# Side-chain swaps in a nanobody against a Clostridioides difficile AraC family regulator

Target, an AraC family transcriptional regulator from Clostridioides difficile, possibly a single domain: MDNNLITIEKTLDYIEKHLLDEMLDLNVISKEIGYSKYHLHRMFTSVVGFSVHNYIQRRRLTEAARMLIFTEKPNY

Starting nanobody, numbered sequentially like the target: QVQLQESGGGLVQPGGSLRLSCAASGSTFFILEMGWYRQDPGKGRELVALITLGGRTFYAGSVKGRFTISRDNAKNTVYLEMSSLKPEDTAVYYCNAEVLSSSPNISDFWGQGTQVTVSS

Structure prediction before any mutation:
């Protein structure tokens, strides 16, 4: 696996582990992964097709929808 | 392109256990989410369990407490541990993976299914 794919895998893993953190954005992630914001942004958008911000929003929306689907409805 | 290979199905007595496996292979990809669905003869497909990249799990009410989904990200493999099996668990079980690849960027892939039969 080349270095770009390894970096993106680490980025995706970090996002998943911290998905509900208040402070999760490109700045935090780039510092953790050890890349400049510009380089990580380019690499991520090239592979994933979304900005880091839009990907996090997508994942959070999907997670919320999953919780609604699997949560028992309250009695009426 | 990603291929999903399921294994572990079979015939088991009520109260028995089975472990299903599904391994993903192919060129450049990342697996975001994996899950198991099942389909009874003559009925629609039912979601059984899901697991996210971060390890969060979701279960259908009918299997919660009896089935456990897990994944091994290093092997790109998802597992379904089924215990206390009942005749109504009889179905073809399908593996599903939401995959990030270069084109399209995010796509769903499916296995061919593995039969689970619970009969006395």

Every structure and binding effect described here was computed rather than measured.

1. The first mutant had glutamine in place of Thr28, histidine for Phe30, phenylalanine for Leu50 and phenylalanine for Ile106, and was predicted to compromise binding. The old side chains had lain against the target's Leu5, Leu12, Phe50 and Phe70, among others. No reliable pose emerged, so the responsible swap was unclear.

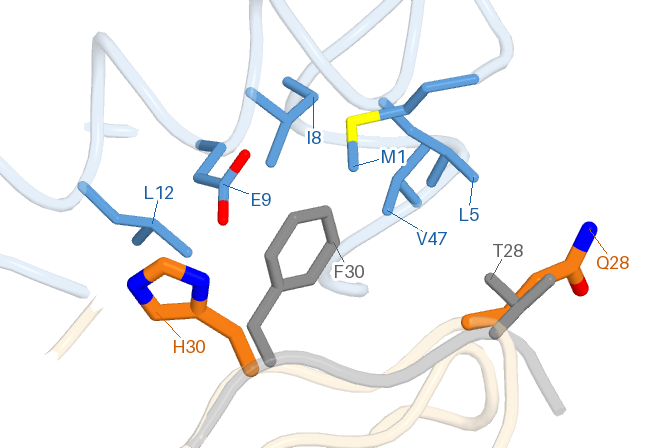
His30 and Gln28 near target Leu5, Glu9 and Leu12, with old side chains gray, new ones orange and target residues blue. These views use one predicted model apiece and draw its polar contacts as dashes; the text goes by what most predictions agree on, which may be fewer bonds.

2. With isoleucine in place of Phe30, valine for Tyr59 and asparagine for Leu100, the binder was expected to underperform the parent sequence. Its placement was uncertain, but losing the ring on target Leu12 and putting a polar amide where leucine had met target Val48 were plausible costs.

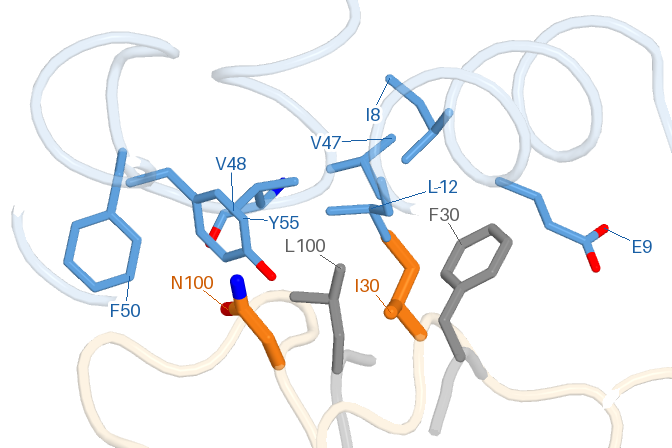
Ile30 and Asn100, laid onto the parent's pose, near target Leu12, Val47 and Val48.

3. Arginine in place of Leu53, glutamate for Arg56 and serine for Asn105 gave a lower predicted affinity. This mutant also lacked a dependable pose. Arg56 had formed a salt bridge with target Glu63, so the charge reversal may have introduced repulsion.

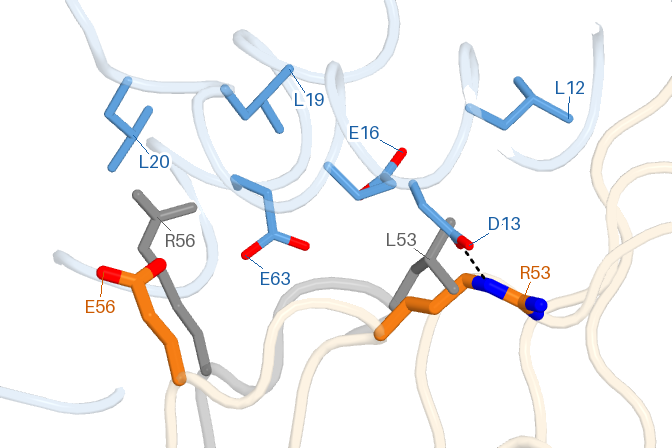
Arg53 and Glu56 with target Asp13, Glu16 and Glu63.

4. Between the parent sequence and a mutant with leucine in place of Phe30 and phenylalanine for Ile106, the prediction favored neither. Leu30 kept target Glu9 but lost Leu5 and Leu12, while Phe106 settled among target Val48, Phe50 and Tyr55. A gain may have offset a loss.

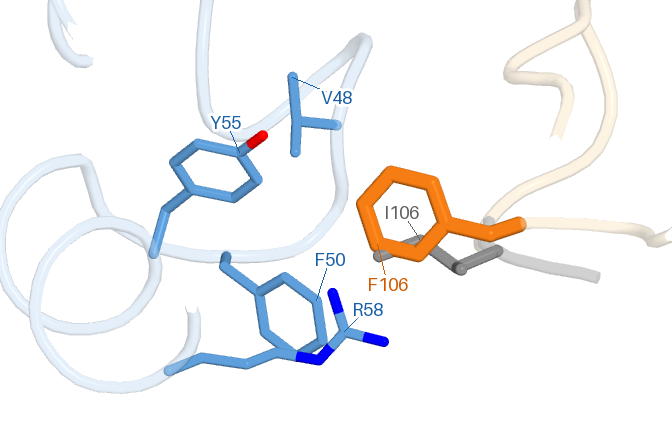
Phe106 in place of isoleucine, beside target Val48, Phe50 and Tyr55.

5. For tyrosine in place of Phe58, in CDR2, the computed outlook was strongly positive. The ring still rested on target Arg66 and Phe70, and the residue now also packed against and hydrogen-bonded to target Glu63. Adding a hydroxyl beside a carboxylate without sacrificing the aromatic packing probably explained the gain, which came despite binder Glu33 now lying near Glu63. This mutant became the parent sequence.

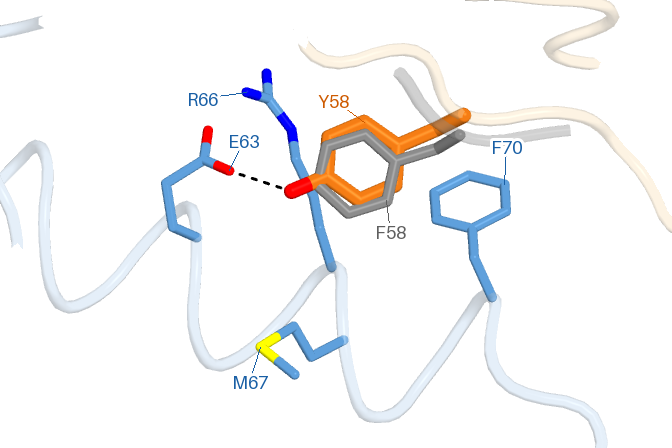
Tyr58 in place of phenylalanine, with target Glu63, Arg66 and Phe70.

6. Isoleucine in place of Thr28, together with arginine for Leu53, was predicted to boost binding. Arg53 gave up packing on target Leu12 but stayed against Glu16 and formed salt bridges with Glu9 and Asp13, suiting that acidic helix face. Ile28 made no lasting contact, although binder Phe29 and Phe30 gained packing around target Leu5 and Ile8. Either change could have helped, and both swaps were kept.

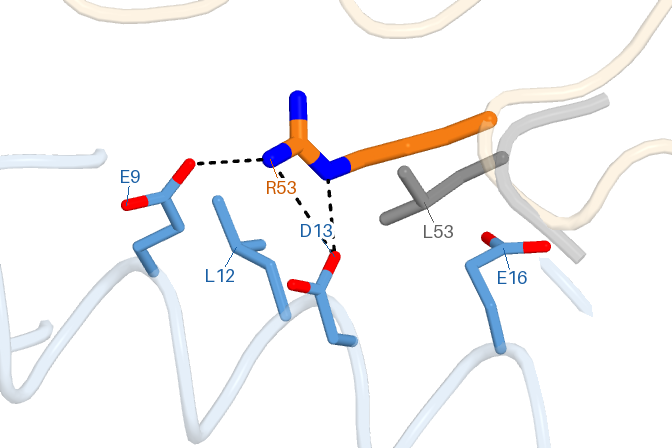
Arg53 in place of leucine, facing target Glu9, Asp13 and Glu16.

7. With leucine in place of Ser102, in CDR3, the binder was modelled as weaker than the parent sequence. Neither residue touched the target consistently, so the contacts offered no explanation.

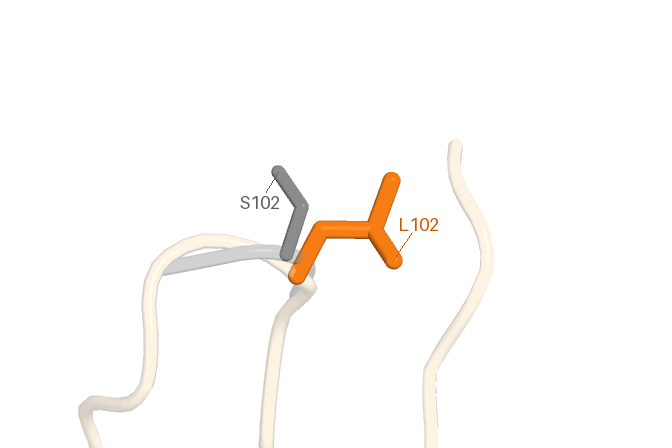
Leu102 in place of serine, with no target residue close enough to draw.

8. Aspartate in place of Glu33, arginine for Thr57 and isoleucine for Leu100 improved the predicted affinity. Asp33 kept the salt bridge to target Arg66 and remained near Glu63, while Arg57 stayed clear of the target. Ile100 reached target Val47 as well as Val48, suggesting a better hydrophobic fit, though that swap was not tested alone. All three were carried forward.

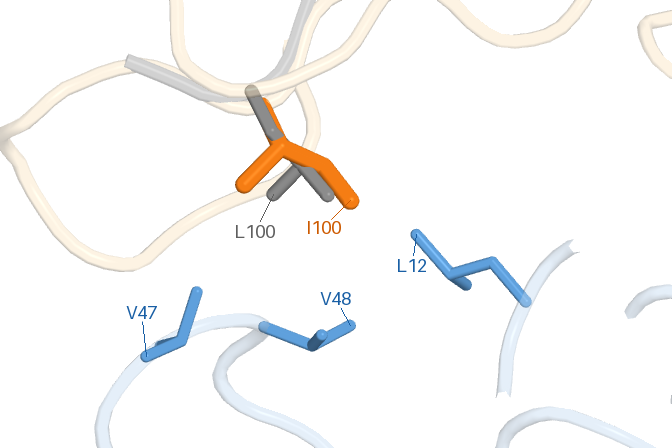
Ile100 in place of leucine, near target Leu12, Val47 and Val48.

9. Set against the parent sequence, a mutant with alanine in place of Arg56, asparagine for Arg57 and isoleucine for Tyr59 came out about level in predicted binding. Arg56 had by then only grazed target Leu20 and Glu63. Ala56 met target Pro74 and Tyr76, Asn57 hydrogen-bonded to Asn75, and binder Asn105 bonded to the backbone of target Ser46 and Val47. These extra contacts brought no net benefit, and the swaps were dropped.

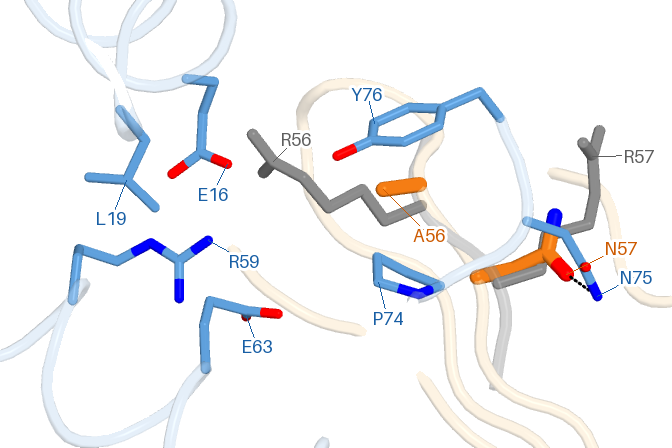
Ala56 and Asn57 near target Pro74, Asn75 and Tyr76.

10. For arginine in place of Leu32, serine for Gly54 and histidine for Arg56, the computed outlook was negative. Arg32 lay against target Arg59, a likely source of repulsion. Ser54 packed on target Glu16, but His56 held no contact. Binder Phe29 gained packing as Phe30 lost some, and Tyr58 no longer packed on target Glu63.

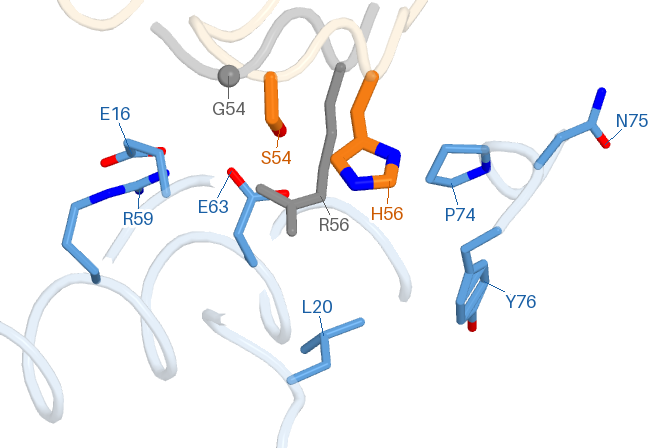
His56 and Ser54 near target Glu16, Arg59 and Glu63.

11. Histidine in place of Phe29, leucine for Phe30, methionine for Arg56 and phenylalanine for Tyr58 were together predicted to weaken binding severely. Phe58 lost the hydrogen bond to target Glu63, and Leu30 left target Leu5, Ile8, Glu9 and Leu12 for Val47. Those losses apparently outweighed a hydrogen bond from His29 to target Glu9 and the packing of Met56 on Glu63.

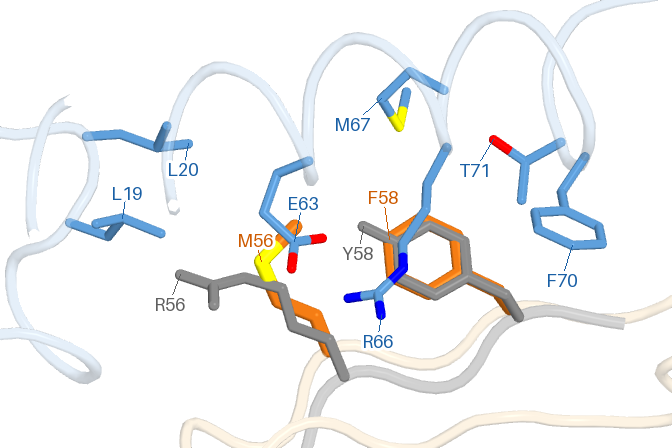
Phe58 and Met56 with target Glu63, Arg66 and Phe70.

12. With leucine in place of Phe30, glutamine for Asp33 and aspartate for Asn105, the binder was expected to fall far behind the parent sequence. The pose shifted, leaving Leu30 just brushing target Leu12 and Val47. Gln33 reduced the salt bridge with target Arg66 to a hydrogen bond, and binder Arg53 lost its bridge to target Glu9. A new one between Asp105 and target Arg58 evidently did not compensate.

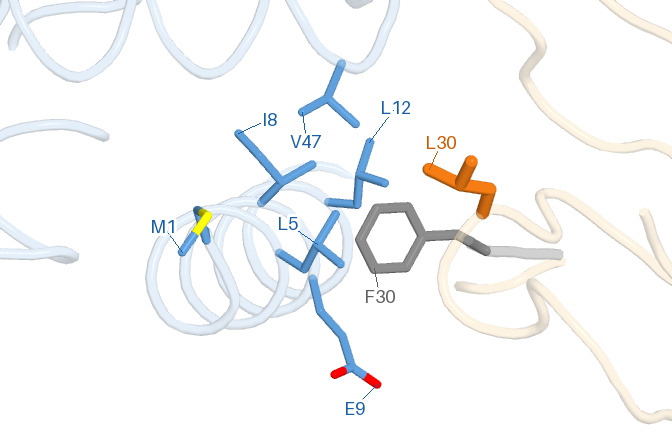
Leu30 in place of phenylalanine, near target Leu5, Leu12 and Val47.

13. Isoleucine in place of Leu32, aspartate for Arg53, phenylalanine for Tyr59 and glycine for Asn105 raised the predicted affinity. Ile32 packed on target Tyr55 and Arg59, where leucine had only skimmed Tyr55, and Gly105 made a backbone-to-backbone hydrogen bond with target Val48. Binder Phe29 took over target Ile8 and Glu9 from Phe30, while Phe59 remained peripheral. Asp53 forfeited the salt bridges and sat near the like-charged target Asp13, so it may have been merely tolerated. This became the parent sequence.

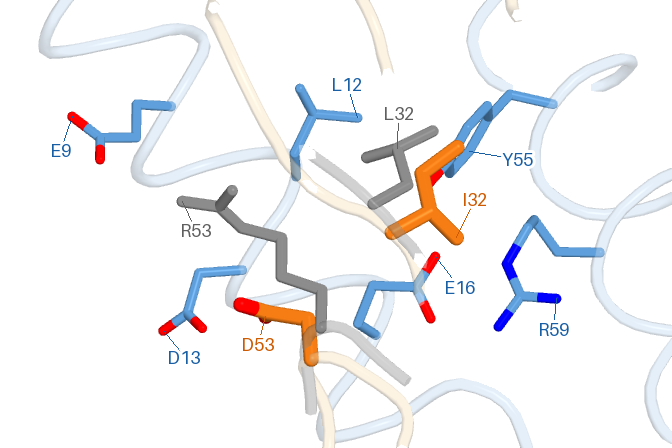
Asp53 and Ile32 with target Asp13, Glu16, Tyr55 and Arg59.

14. Of the parent sequence and a mutant with valine in place of Phe30, the predicted better binder was the parent, by far. The ring had covered target Leu12, Asp13 and Glu16, whereas valine met only Glu9 and Leu12. The backbone bond from binder Gly105 vanished too, as did some packing by Phe29 and Tyr58, suggesting that this CDR1 ring helped seat the whole nanobody.

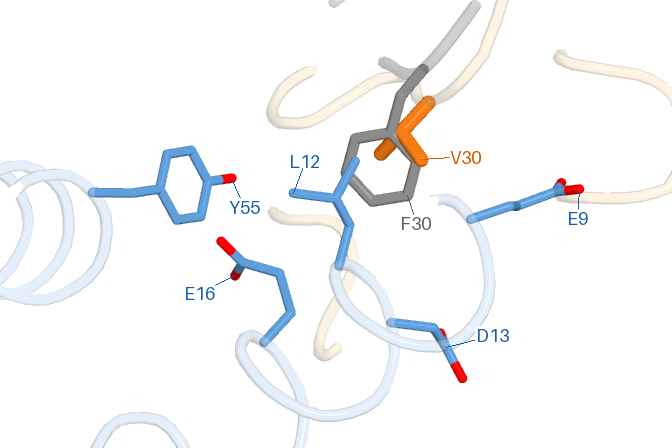
Val30 in place of phenylalanine, beside target Glu9, Leu12 and Glu16.

15. For tryptophan in place of Phe30, asparagine for Gly54, asparagine for Arg56 and serine for Tyr58, the computed outlook was strongly negative. No trustworthy pose was found. The swaps removed the Tyr58 ring and the Arg56 salt bridge to target Glu63, so the result said little about tryptophan itself.

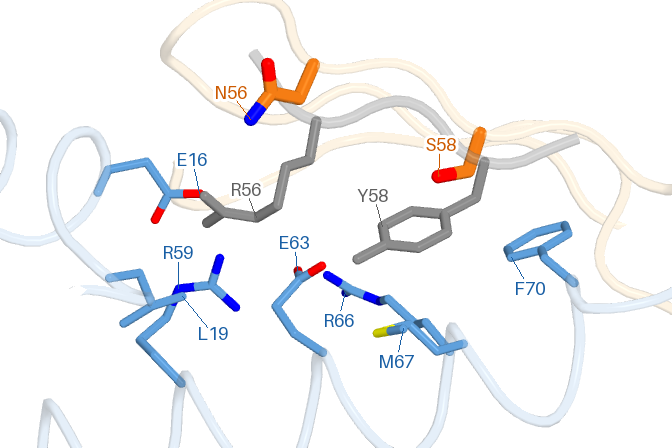
Ser58 and Asn56 near target Glu63, Arg66 and Phe70.

16. Alanine in place of Phe30, phenylalanine for Leu50 and serine for Asp53 were predicted to impair binding badly. The mutant could not be placed with confidence. Shrinking residue 30 was the likeliest cause, given the valine result, though a bulkier residue 50 beside target Arg66 may have contributed.

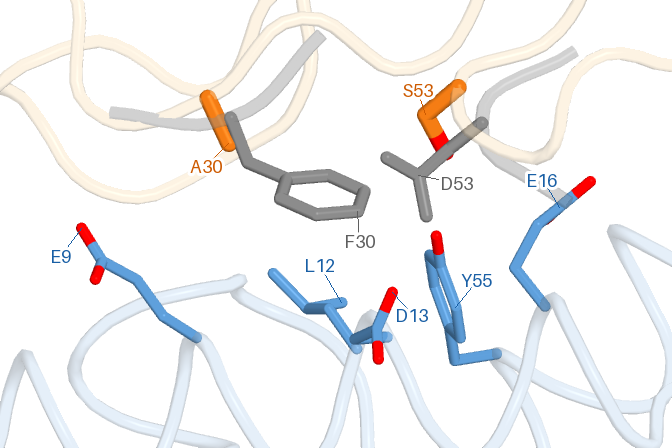
Ala30 and Ser53 near target Leu12, Asp13 and Glu16.

17. With leucine in place of Phe29, the binder was expected to match the parent sequence. Phenylalanine had touched target Leu5, Ile8, Glu9, Leu12 and Val47, while leucine reached only Met1 and Leu5. That broad footprint apparently mattered little, but the parent was retained.

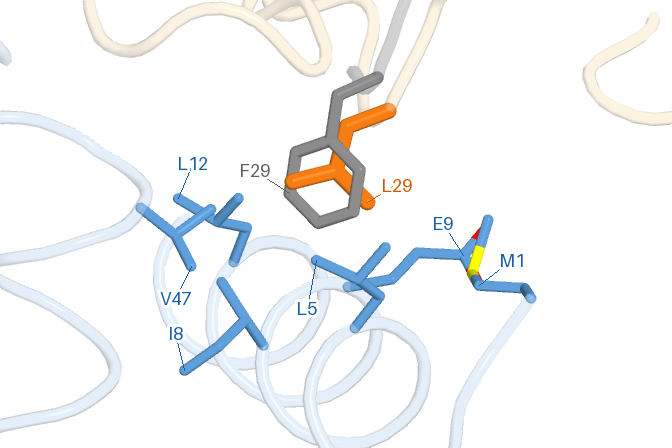
Leu29 in place of phenylalanine, near target Met1, Leu5 and Ile8.

18. Leucine in place of Ile32 lowered the predicted affinity. Both isomers packed on target Tyr55 and Arg59, but with leucine, binder Phe30 lost target Glu16 and Ile106 lost target Arg58. Binder Asp33 gained a salt bridge to target Arg59 while approaching the like-charged Glu16. Isoleucine's beta branch perhaps positioned its neighbors better.

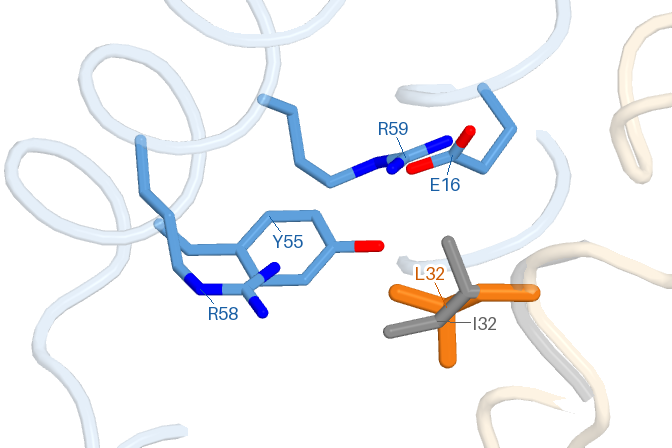
Leu32 in place of isoleucine, against target Tyr55 and Arg59.

19. Between the parent sequence and a mutant with leucine in place of Phe29, aspartate for Glu98 and asparagine for Gly105, the prediction found little to choose. Leu29 kept only target Leu5, the shorter Asp98 lost the salt bridge to target Arg58, and Asn105 lacked the backbone bond to target Val48. None of those contacts seemed essential, and the parent stood.

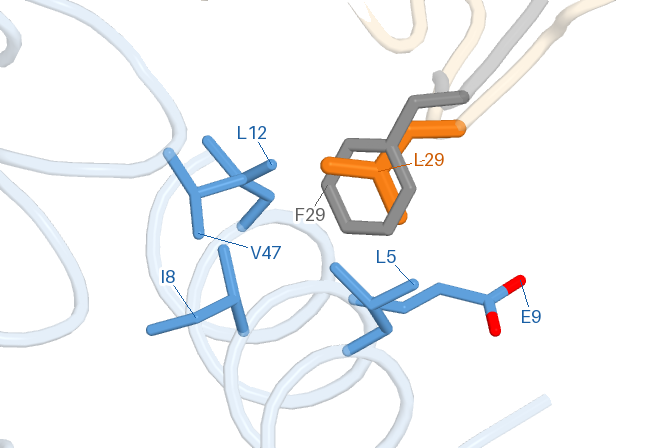
Leu29 in place of phenylalanine, with target Leu5, Ile8 and Leu12.

The best design was mutant 13, which had a confidently modelled interface and was predicted to bind far better than the starting nanobody: QVQLQESGGGLVQPGGSLRLSCAASGSIFFIIDMGWYRQDPGKGRELVALITDGGRRYFAGSVKGRFTISRDNAKNTVYLEMSSLKPEDTAVYYCNAEVISSSPGISDFWGQGTQVTVSS

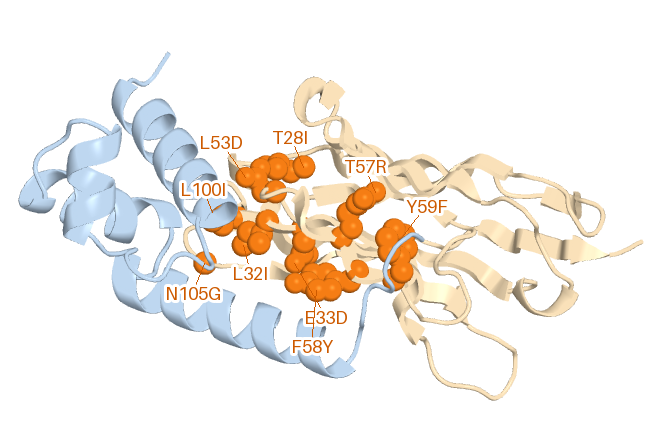
The final complex, with the target pale blue, the binder pale orange and side chains that differ from the start as orange spheres.

For this target, the predictions favored three binder residues most clearly, each supported by a single swap: Tyr58, with its ring on target Arg66 and Phe70 and a hydrogen bond to Glu63; Phe30, lying over target Leu12, Asp13 and Glu16; and beta-branched Ile32, against target Tyr55 and Arg59. With less direct support, they favored hydrophobic side chains at binder positions 100 and 106, over target Val48 and Phe50, and an acid at position 33 facing target Arg66. They were more permissive elsewhere: leucine served at 29, improved designs carried either charge at 53, and Arg56, Glu98 and Gly105 could be replaced in combination at no clear cost. The swaps to avoid were a small side chain at 30, loss of the hydroxyl at 58, leucine at 32 or 102 and, more tentatively, like charges at 32 and 56 facing target Arg59 and Glu63.